Side-chain swaps in a minibinder against a Crinkler effector domain

The starting design was a 72-residue minibinder that laid two helices against a mostly helical patch on its target, the Crinkler effector protein N-terminal domain-containing protein of Rhizophagus irregularis. All structures and changes in binding described here were computed, not measured.

Target sequence: MQITLKCFVLGENLSNSFKVKIDTGDTVLDLKKLIFEKKKNDITSKYPSELKLWKVDIGKDDEEKRKILRNQSRYTSELEGTELSPDESISKSWHSTGNRQPKENSIHVIVRGKLD

Starting binder: SKREIEREIRQLRRQSDDLERSKQATDRKYKAEVKRNGRKSALAKQYDRQLASYSKQILVVLRQISKLKAQQ

The two are predicted to dock like this:
Amino acid sequence: MQITLKCFVLGENLSNSFKVKIDTGDTVLDLKKLIFEKKKNDITSKYPSELKLWKVDIGKDDEEKRKILRNQSRYTSELEGTELSPDESISKSWHSTGNRQPKENSIHVIVRGKLD
Amino acid sequence: SKREIEREIRQLRRQSDDLERSKQATDRKYKAEVKRNGRKSALAKQYDRQLASYSKQILVVLRQISKLKAQQ
């Protein structure tokens, strides 16, 4: 079943957040491929597998976490995320119904490209 | 104690907001300077260093807030 995830690439402006549609039966690697296709001209990674992804839930009113995103290009534990492993199913993190749905108006995925 | 921690968090939030406003003002100057004279301008480079300094200060304040929240 299909869900929509709001993604943000570390170091970009928050206004450049973007949405990706994915099936909950797909893998995190499939999510990396979709993200890579949307952002390949804006990130330093050559391959989707080089992306690092974290599951987060950063609501529009979470000002402290949003200030972190505006002021830092590196992942930090104050974002309270869980790194997503490439082999795991999307359904481990999100469902299409119920309390495991991606929350509306939240950032769900933090993306980091390869660092030099 | 609990009230003192909440008071400190409110003060730190105000400080981070003031720093964000200062950063935004500097960012407007940086963008204007880049448009006029490019990123390699000495003044553009100075604004860029100021922006990095503000971001560092904001992150320090945010870490202080996080530590205080953990004490509650």
């Amino acid at each position: 079943m299909q869900i929509t995830l709001k993604c943000f690439v570390l170091g970009e402006n928050l206004s450049n957040s973007f949405k990706v549609k994915i099936d909950t039966g797909d893998t995190v690697l499939d999510l990396k491929k979709l993200i890579f296709e949307k952002k390949k001209n804006d990130i330093t990674s050559k391959y989707p597998s080089e992306l690092k992804l974290w599951k987060v839930d950063i609501g529009k009113d979470d000002e402290e976490k949003r200030k972190i995103l505006r002021n830092q290009s590196r992942y930090t534990s104050e974002l309270e995320g869980t790194e997503l492993s490439p082999d795991e199913s999307i359904s481990k993190s999100w469902h299409s119904t119920g309390n495991r749905q991606p929350k509306e108006n939240s950032i769900h995925v933090i993306v980091r490209g390869k660092l030099d | 104690s609990k009230r003192e921690i909440e008071r400190e968090i409110r003060q730190l939030r105000r400080q981070s907001d003031d720093l964000e406003r200062s950063k935004q003002a500097t960012d407007r100057k940086y963008k204007a300077e880049v448009k006029r004279n490019g990123r390699k301008s000495a003044l553009a480079k100075q604004y860029d260093r100021q922006l990095a300094s503000y971001s560092k200060q904001i992150l320090v304040v945010l870490r202080q807030i996080s530590k205080l929240k953990a004490q509650q």

The binder's first helix made polar contacts. Arg13, Asp17 and Glu20 formed salt bridges with target Glu64, Lys67 and Arg70, respectively, and Ser16 hydrogen-bonded to target Lys67. Binder Glu20 and Lys23 hydrogen-bonded to target Asn71, with Lys23 also reaching the backbone of target Arg70.

On the binder's second helix, Ser55, Ile58 and Leu59 gathered around target Asn71, Leu62 rested against target Glu64, Lys67 and Ile68, and Lys69 paired with target Glu64. Each mutant was made from the working design, the best binder up to that point, and compared with it.

In the R63K mutant, predicted recognition of the target was intact. Binder Arg63, on the second helix, only grazed target Glu78, and lysine did the same. Trading one long, positive side chain for another changed little at so light a contact, and arginine was kept.

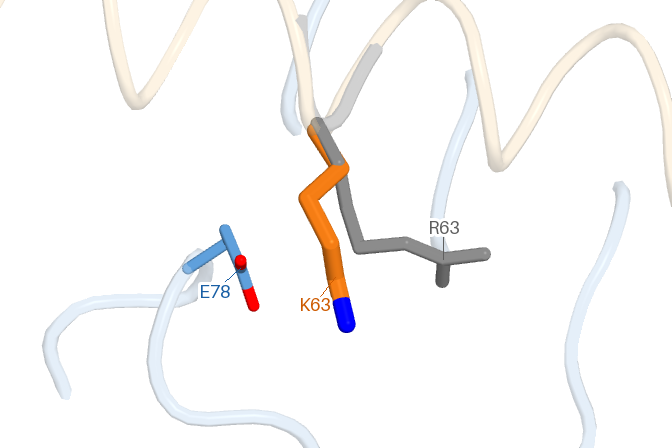
R63K is shown beside target Glu78, with the old side chain in gray, the new one in orange and target residues in blue. Here and below, any dashes link polar atoms that lie close in one sampled model; the discussion ignores those that don't recur across predictions.

The binder bearing I58V and S66M, both on the second helix, was predicted to engage the target more tightly than the working design did. Val58 leaned on target Asn71 as isoleucine had. Ser66 had hardly reached target Glu78, whereas methionine lay against target Glu64, Ile68 and Glu78. Binder Arg13 and Arg63 also gained salt bridges to target Glu63 and Glu78, respectively, and binder Leu59 met target Ile68. A long, flexible, nonpolar side chain plausibly covered surface that serine left open, although neither swap was tested alone. This mutant became the working design.

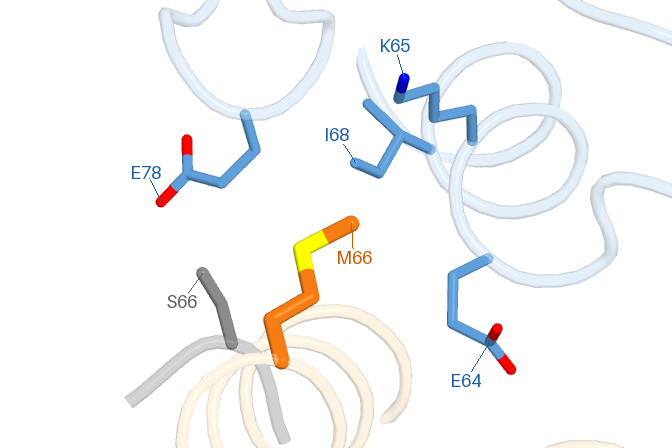
S66M is shown with target Glu64, Lys65, Ile68 and Glu78.

Pairing E20A with I65R brought a large predicted regression from the working design. Binder Glu20 had held target Arg70 and Asn71, and binder Ile65 had rested on target Glu64. The mutant could not be placed reliably on the target, so its contacts were unknown. Alanine cannot make glutamate's polar bonds, and arginine replaced a compact nonpolar group with a long charged one. Either could have been responsible, and both were dropped.

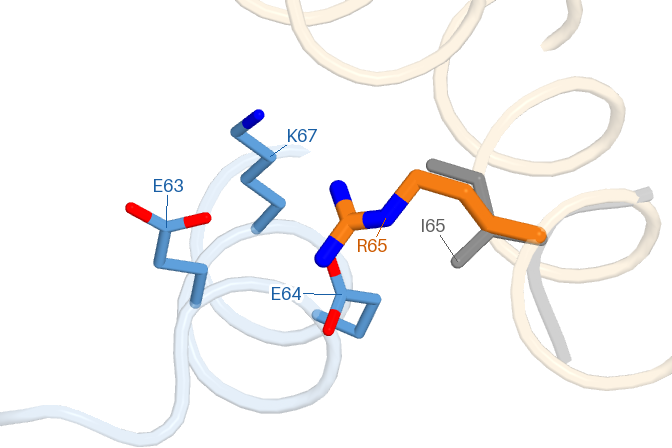
I65R is shown near target Glu63, Glu64 and Lys67, with the mutant laid onto the earlier design's pose.

The E20Q and L62N swaps together severely compromised predicted affinity. Again, no dependable bound arrangement emerged. Glutamine removed the charge that binder Glu20 had offered target Arg70, while asparagine put a polar amide where binder Leu62 had nestled among target Glu64, Lys67 and Ile68. This mutant alone could not separate the two effects, and it was set aside.

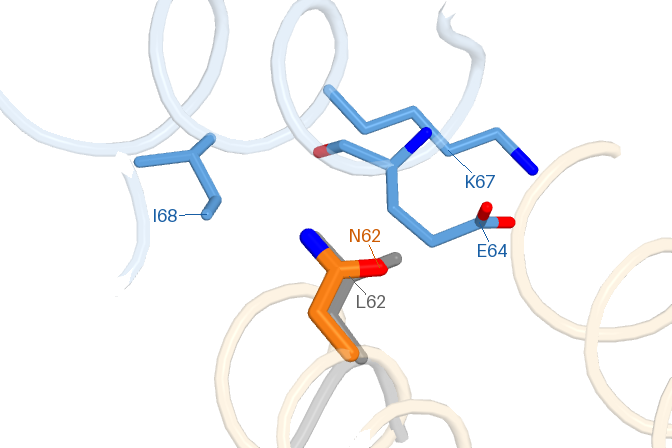
L62N is shown near target Glu64, Lys67 and Ile68, with the mutant laid onto the earlier design's pose.

In the S16E mutant, predicted recognition was far poorer. Binder Ser16, on the first helix, had touched and hydrogen-bonded to target Lys67. Glutamate formed a salt bridge with that lysine, but binder Asp17 lost its own. The bridges from binder Arg13 to target Glu63 and from binder Glu20 to target Arg70 also vanished, and Arg13 ended up near the like-charged target Lys67. The larger side chain seemed to gain its ion pair at the expense of the surrounding network, so serine stayed.

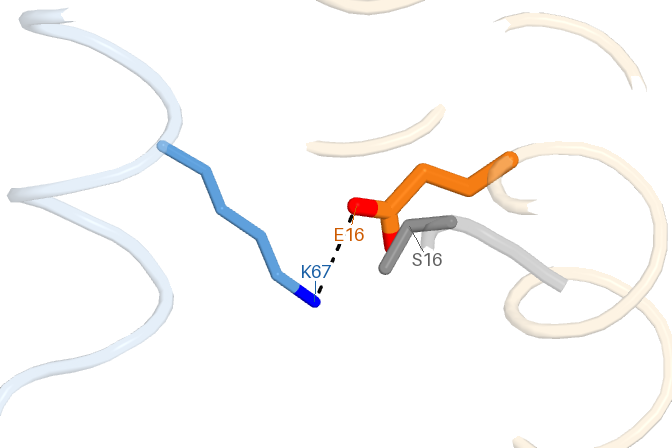
S16E is shown with target Lys67.

The binder bearing V58S and L59N was expected to engage the target much less tightly than the working design did. Binder Val58 had lain against target Asn71, and Leu59 against target Ile68, Asn71 and Gln72. Both replacements hydrogen-bonded to Asn71, and the new Asn59 still touched Ile68. However, binder Glu20 lost its bonds to target Arg70 and Asn71, and binder Ser16 lost its hydrogen bond to target Lys67. The new polar groups may have competed for Asn71 while giving up nonpolar cover. Neither swap was kept.

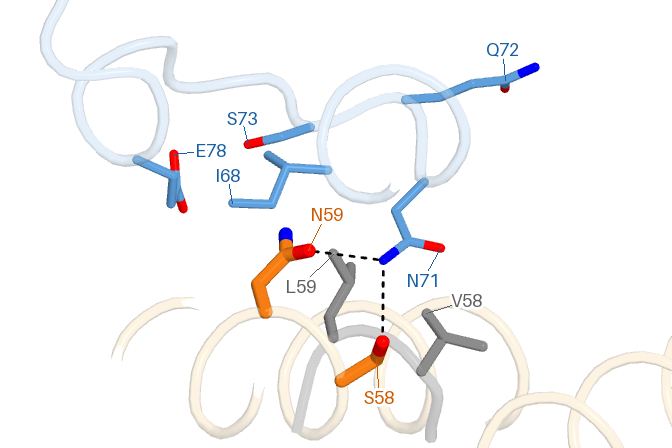
V58S and L59N are shown with target Ile68, Asn71, Gln72, Ser73 and Glu78.

For A52E, the prediction was essentially no change from the working design. Neither alanine nor glutamate made a lasting target contact from this second-helix position, which probably explains why the added charge was tolerated. The salt bridge between binder Arg63 and target Glu78 disappeared without evident cost. Alanine was retained.

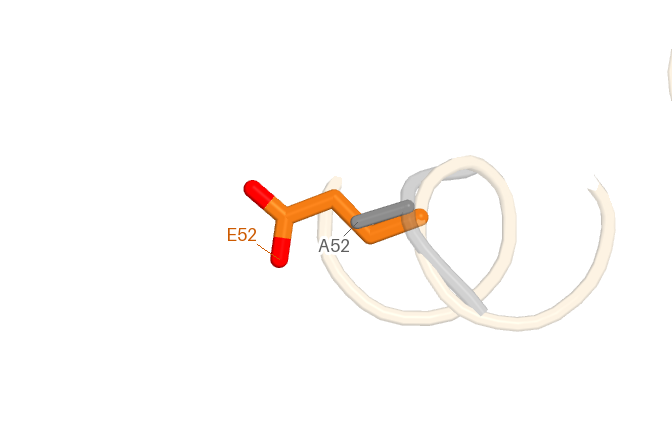
A52E is shown with no target residue close enough to be drawn.

The E20T swap sharply compromised predicted affinity. Binder Glu20 had bridged to target Arg70 and hydrogen-bonded to target Asn71, but threonine kept no persistent contact. Binder Lys23 also lost its bond to the backbone of target Arg70, and binder Ser55 let go of target Asn71. Threonine is polar but was probably too short to reach these partners, and the neighboring contacts appeared to loosen as a result. Glutamate stayed.

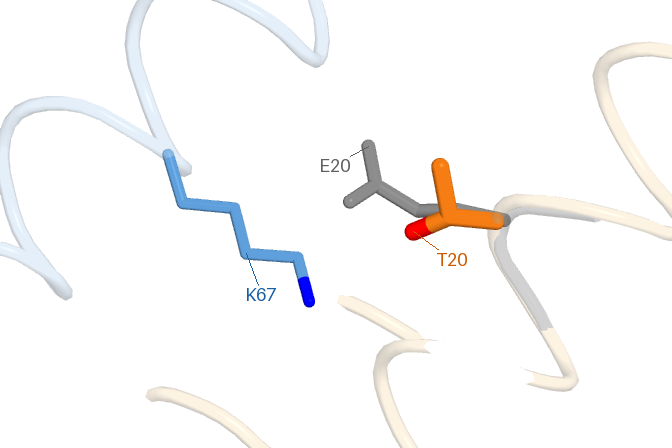
E20T is shown near target Lys67, with the old binder laid onto the new pose.

In the L62K mutant, predicted recognition was much poorer, and no trustworthy model of the complex was obtained. Binder Leu62 had sat against target Ile68, Glu64 and Lys67, where the carbon stems of the charged residues can offer nonpolar surface. Lysine there would probably have had to bury its charge close to target Lys67. The swap was discarded.

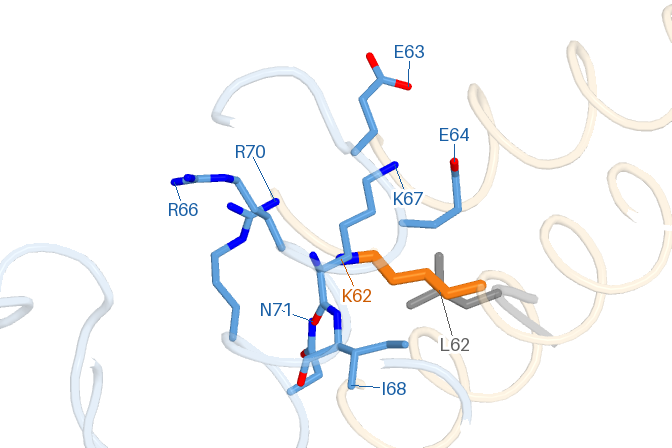
L62K is shown near target Glu64, Lys67, Ile68 and their neighbors, with the mutant laid onto the earlier design's pose.

The binder bearing R63G was predicted to engage the target about as tightly as the working design did. Glycine gave up the salt bridge from binder Arg63 to target Glu78 and made no stable contact of its own. The bridge from binder Arg13 to target Glu63 went too. These ion pairs seemed to contribute little, as is common where water competes for the charges. With nothing gained, arginine remained.

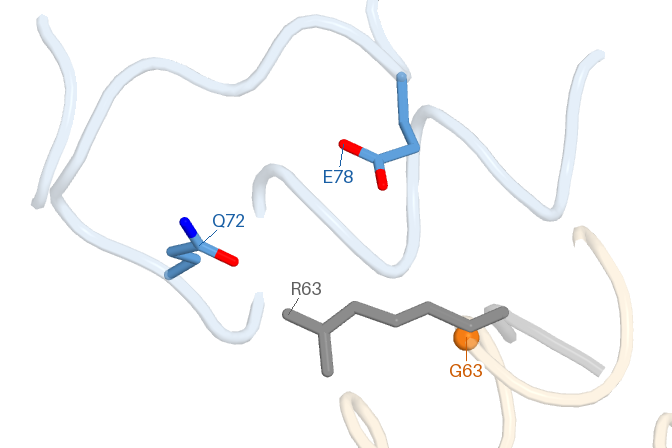
R63G is shown with target Gln72 and Glu78.

Combining K23M with L62H gave a steep predicted regression, with no reliable placement on the target. Methionine could not supply the hydrogen bonds that binder Lys23 had donated to target Asn71 and the backbone of target Arg70. Histidine brought a rigid, polar ring to the spot binder Leu62 had occupied beside target Ile68. The loss could not be assigned to either swap, and both were left behind.

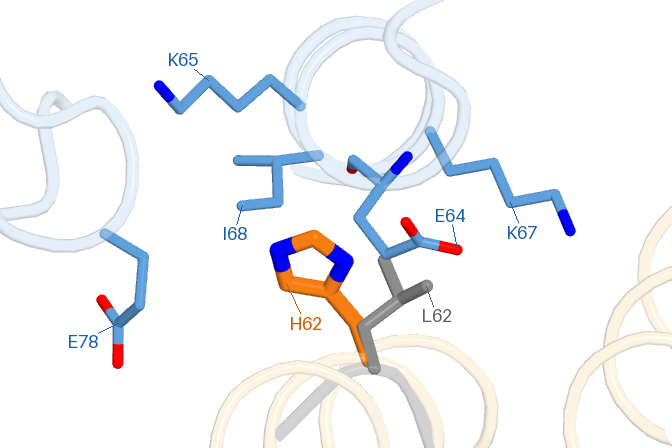
L62H is shown near target Glu64, Lys65, Lys67, Ile68 and Glu78, with the mutant laid onto the earlier design's pose.

The L62V swap boosted predicted affinity. Binder Val62 touched the same target residues as leucine had, Glu64, Lys67 and Ile68, so the contacts did not explain the gain. Unlike asparagine, lysine and histidine, valine kept the position nonpolar, and its smaller size may have allowed a more comfortable fit. This mutant became the working design.

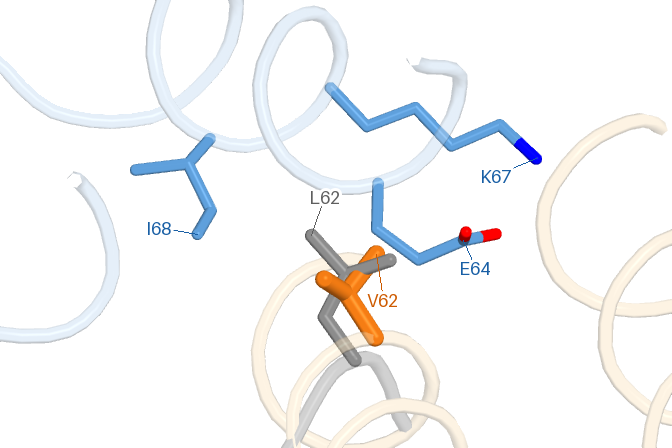
L62V is shown with target Glu64, Lys67 and Ile68.

In the R63H mutant, predicted recognition was intact. In the working design, binder Arg63 by then hydrogen-bonded to target Gln72 as well as pairing with target Glu78. Histidine only brushed Glu78, and binder Met66 lost its contact with target Ile68. As with lysine and glycine, the result suggested that little depended on this side chain. The swap was not adopted.

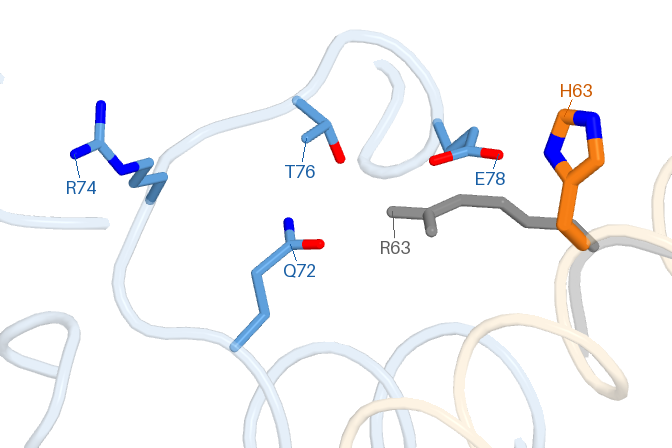
R63H is shown with target Gln72, Arg74, Thr76 and Glu78.

The binder bearing E20V was predicted to engage the target far less tightly than the working design did. Valine scarcely reached target Asn71 and could make neither the hydrogen bond to it nor the salt bridge to target Arg70. Binder Lys23 traded its earlier hydrogen bonds for one to the backbone of Asn71, and binder Ser55 lost its hydrogen bond to that residue. As with threonine, a short, branched side chain apparently left this polar cluster unsupported, and it was rejected.

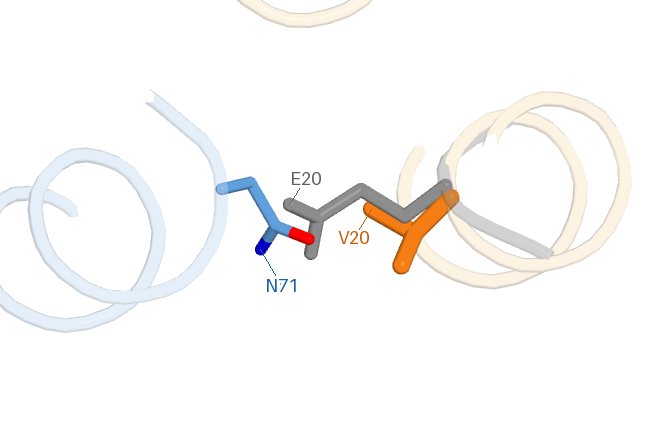
E20V is shown near target Asn71, with the old binder laid onto the new pose.

For E20Q alone, the prediction was about level with the working design. Binder Gln20 lost the salt bridge to target Arg70 but still lay against it and kept the hydrogen bond to target Asn71. Reach and hydrogen bonding therefore seemed to matter more than charge. This also pointed to L62N as the likelier cause of the earlier loss with E20Q, although the surrounding design had since changed. Glutamate was kept.

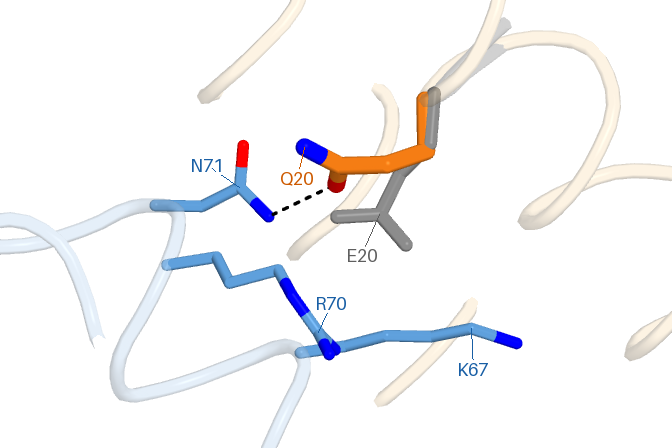
E20Q is shown with target Lys67, Arg70 and Asn71.

The Q11R and V60P swaps together spared predicted affinity. Neither binder position, on the first and second helix respectively, stayed in contact with the target before or after. Proline usually strains a helix, so its tolerance here said little about the binder's own stability. Neither swap was carried forward.

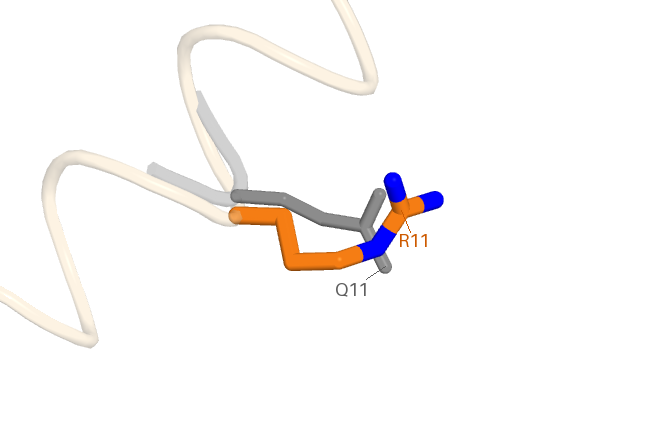
Q11R is shown with no target residue close enough to be drawn.

The best design overall carried I58V, S66M and L62V. It was predicted to bind far better than the starting design, with a well-defined modelled interface.

Final binder: SKREIEREIRQLRRQSDDLERSKQATDRKYKAEVKRNGRKSALAKQYDRQLASYSKQVLVVVRQIMKLKAQQ

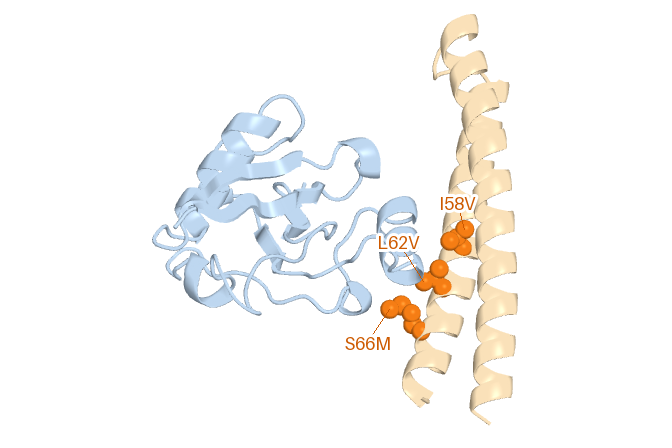
The whole final complex is shown with the target in pale blue, the binder in pale orange and the side chains that differ from the start as orange spheres.

For this target, the predictions favored nonpolar side chains on the binder's second helix, against the surface from target Glu64 to Asn71. Binder position 62 did best with a compact valine, and methionine at 66, introduced together with valine at 58, reached across target Glu64, Ile68 and Glu78. Leu59 and Ile65 completed this face. Every mutant that made binder position 58, 59, 62 or 65 polar or charged fared far worse, though only L62K was tested alone.

On the first helix, the predictions favored a long hydrogen-bonding side chain, glutamate or glutamine, at binder position 20, meeting target Arg70 and Asn71 with support from binder Lys23 and Ser55. They also favored serine over glutamate at position 16, which preserved the pairing of binder Asp17 with target Lys67. Binder positions 11, 52, 60 and 63 tolerated the swaps tried but offered no gain. The changes to avoid were short side chains at 20, charge at 62, and new polar bonds that displaced the existing ones around target Lys67 and Asn71.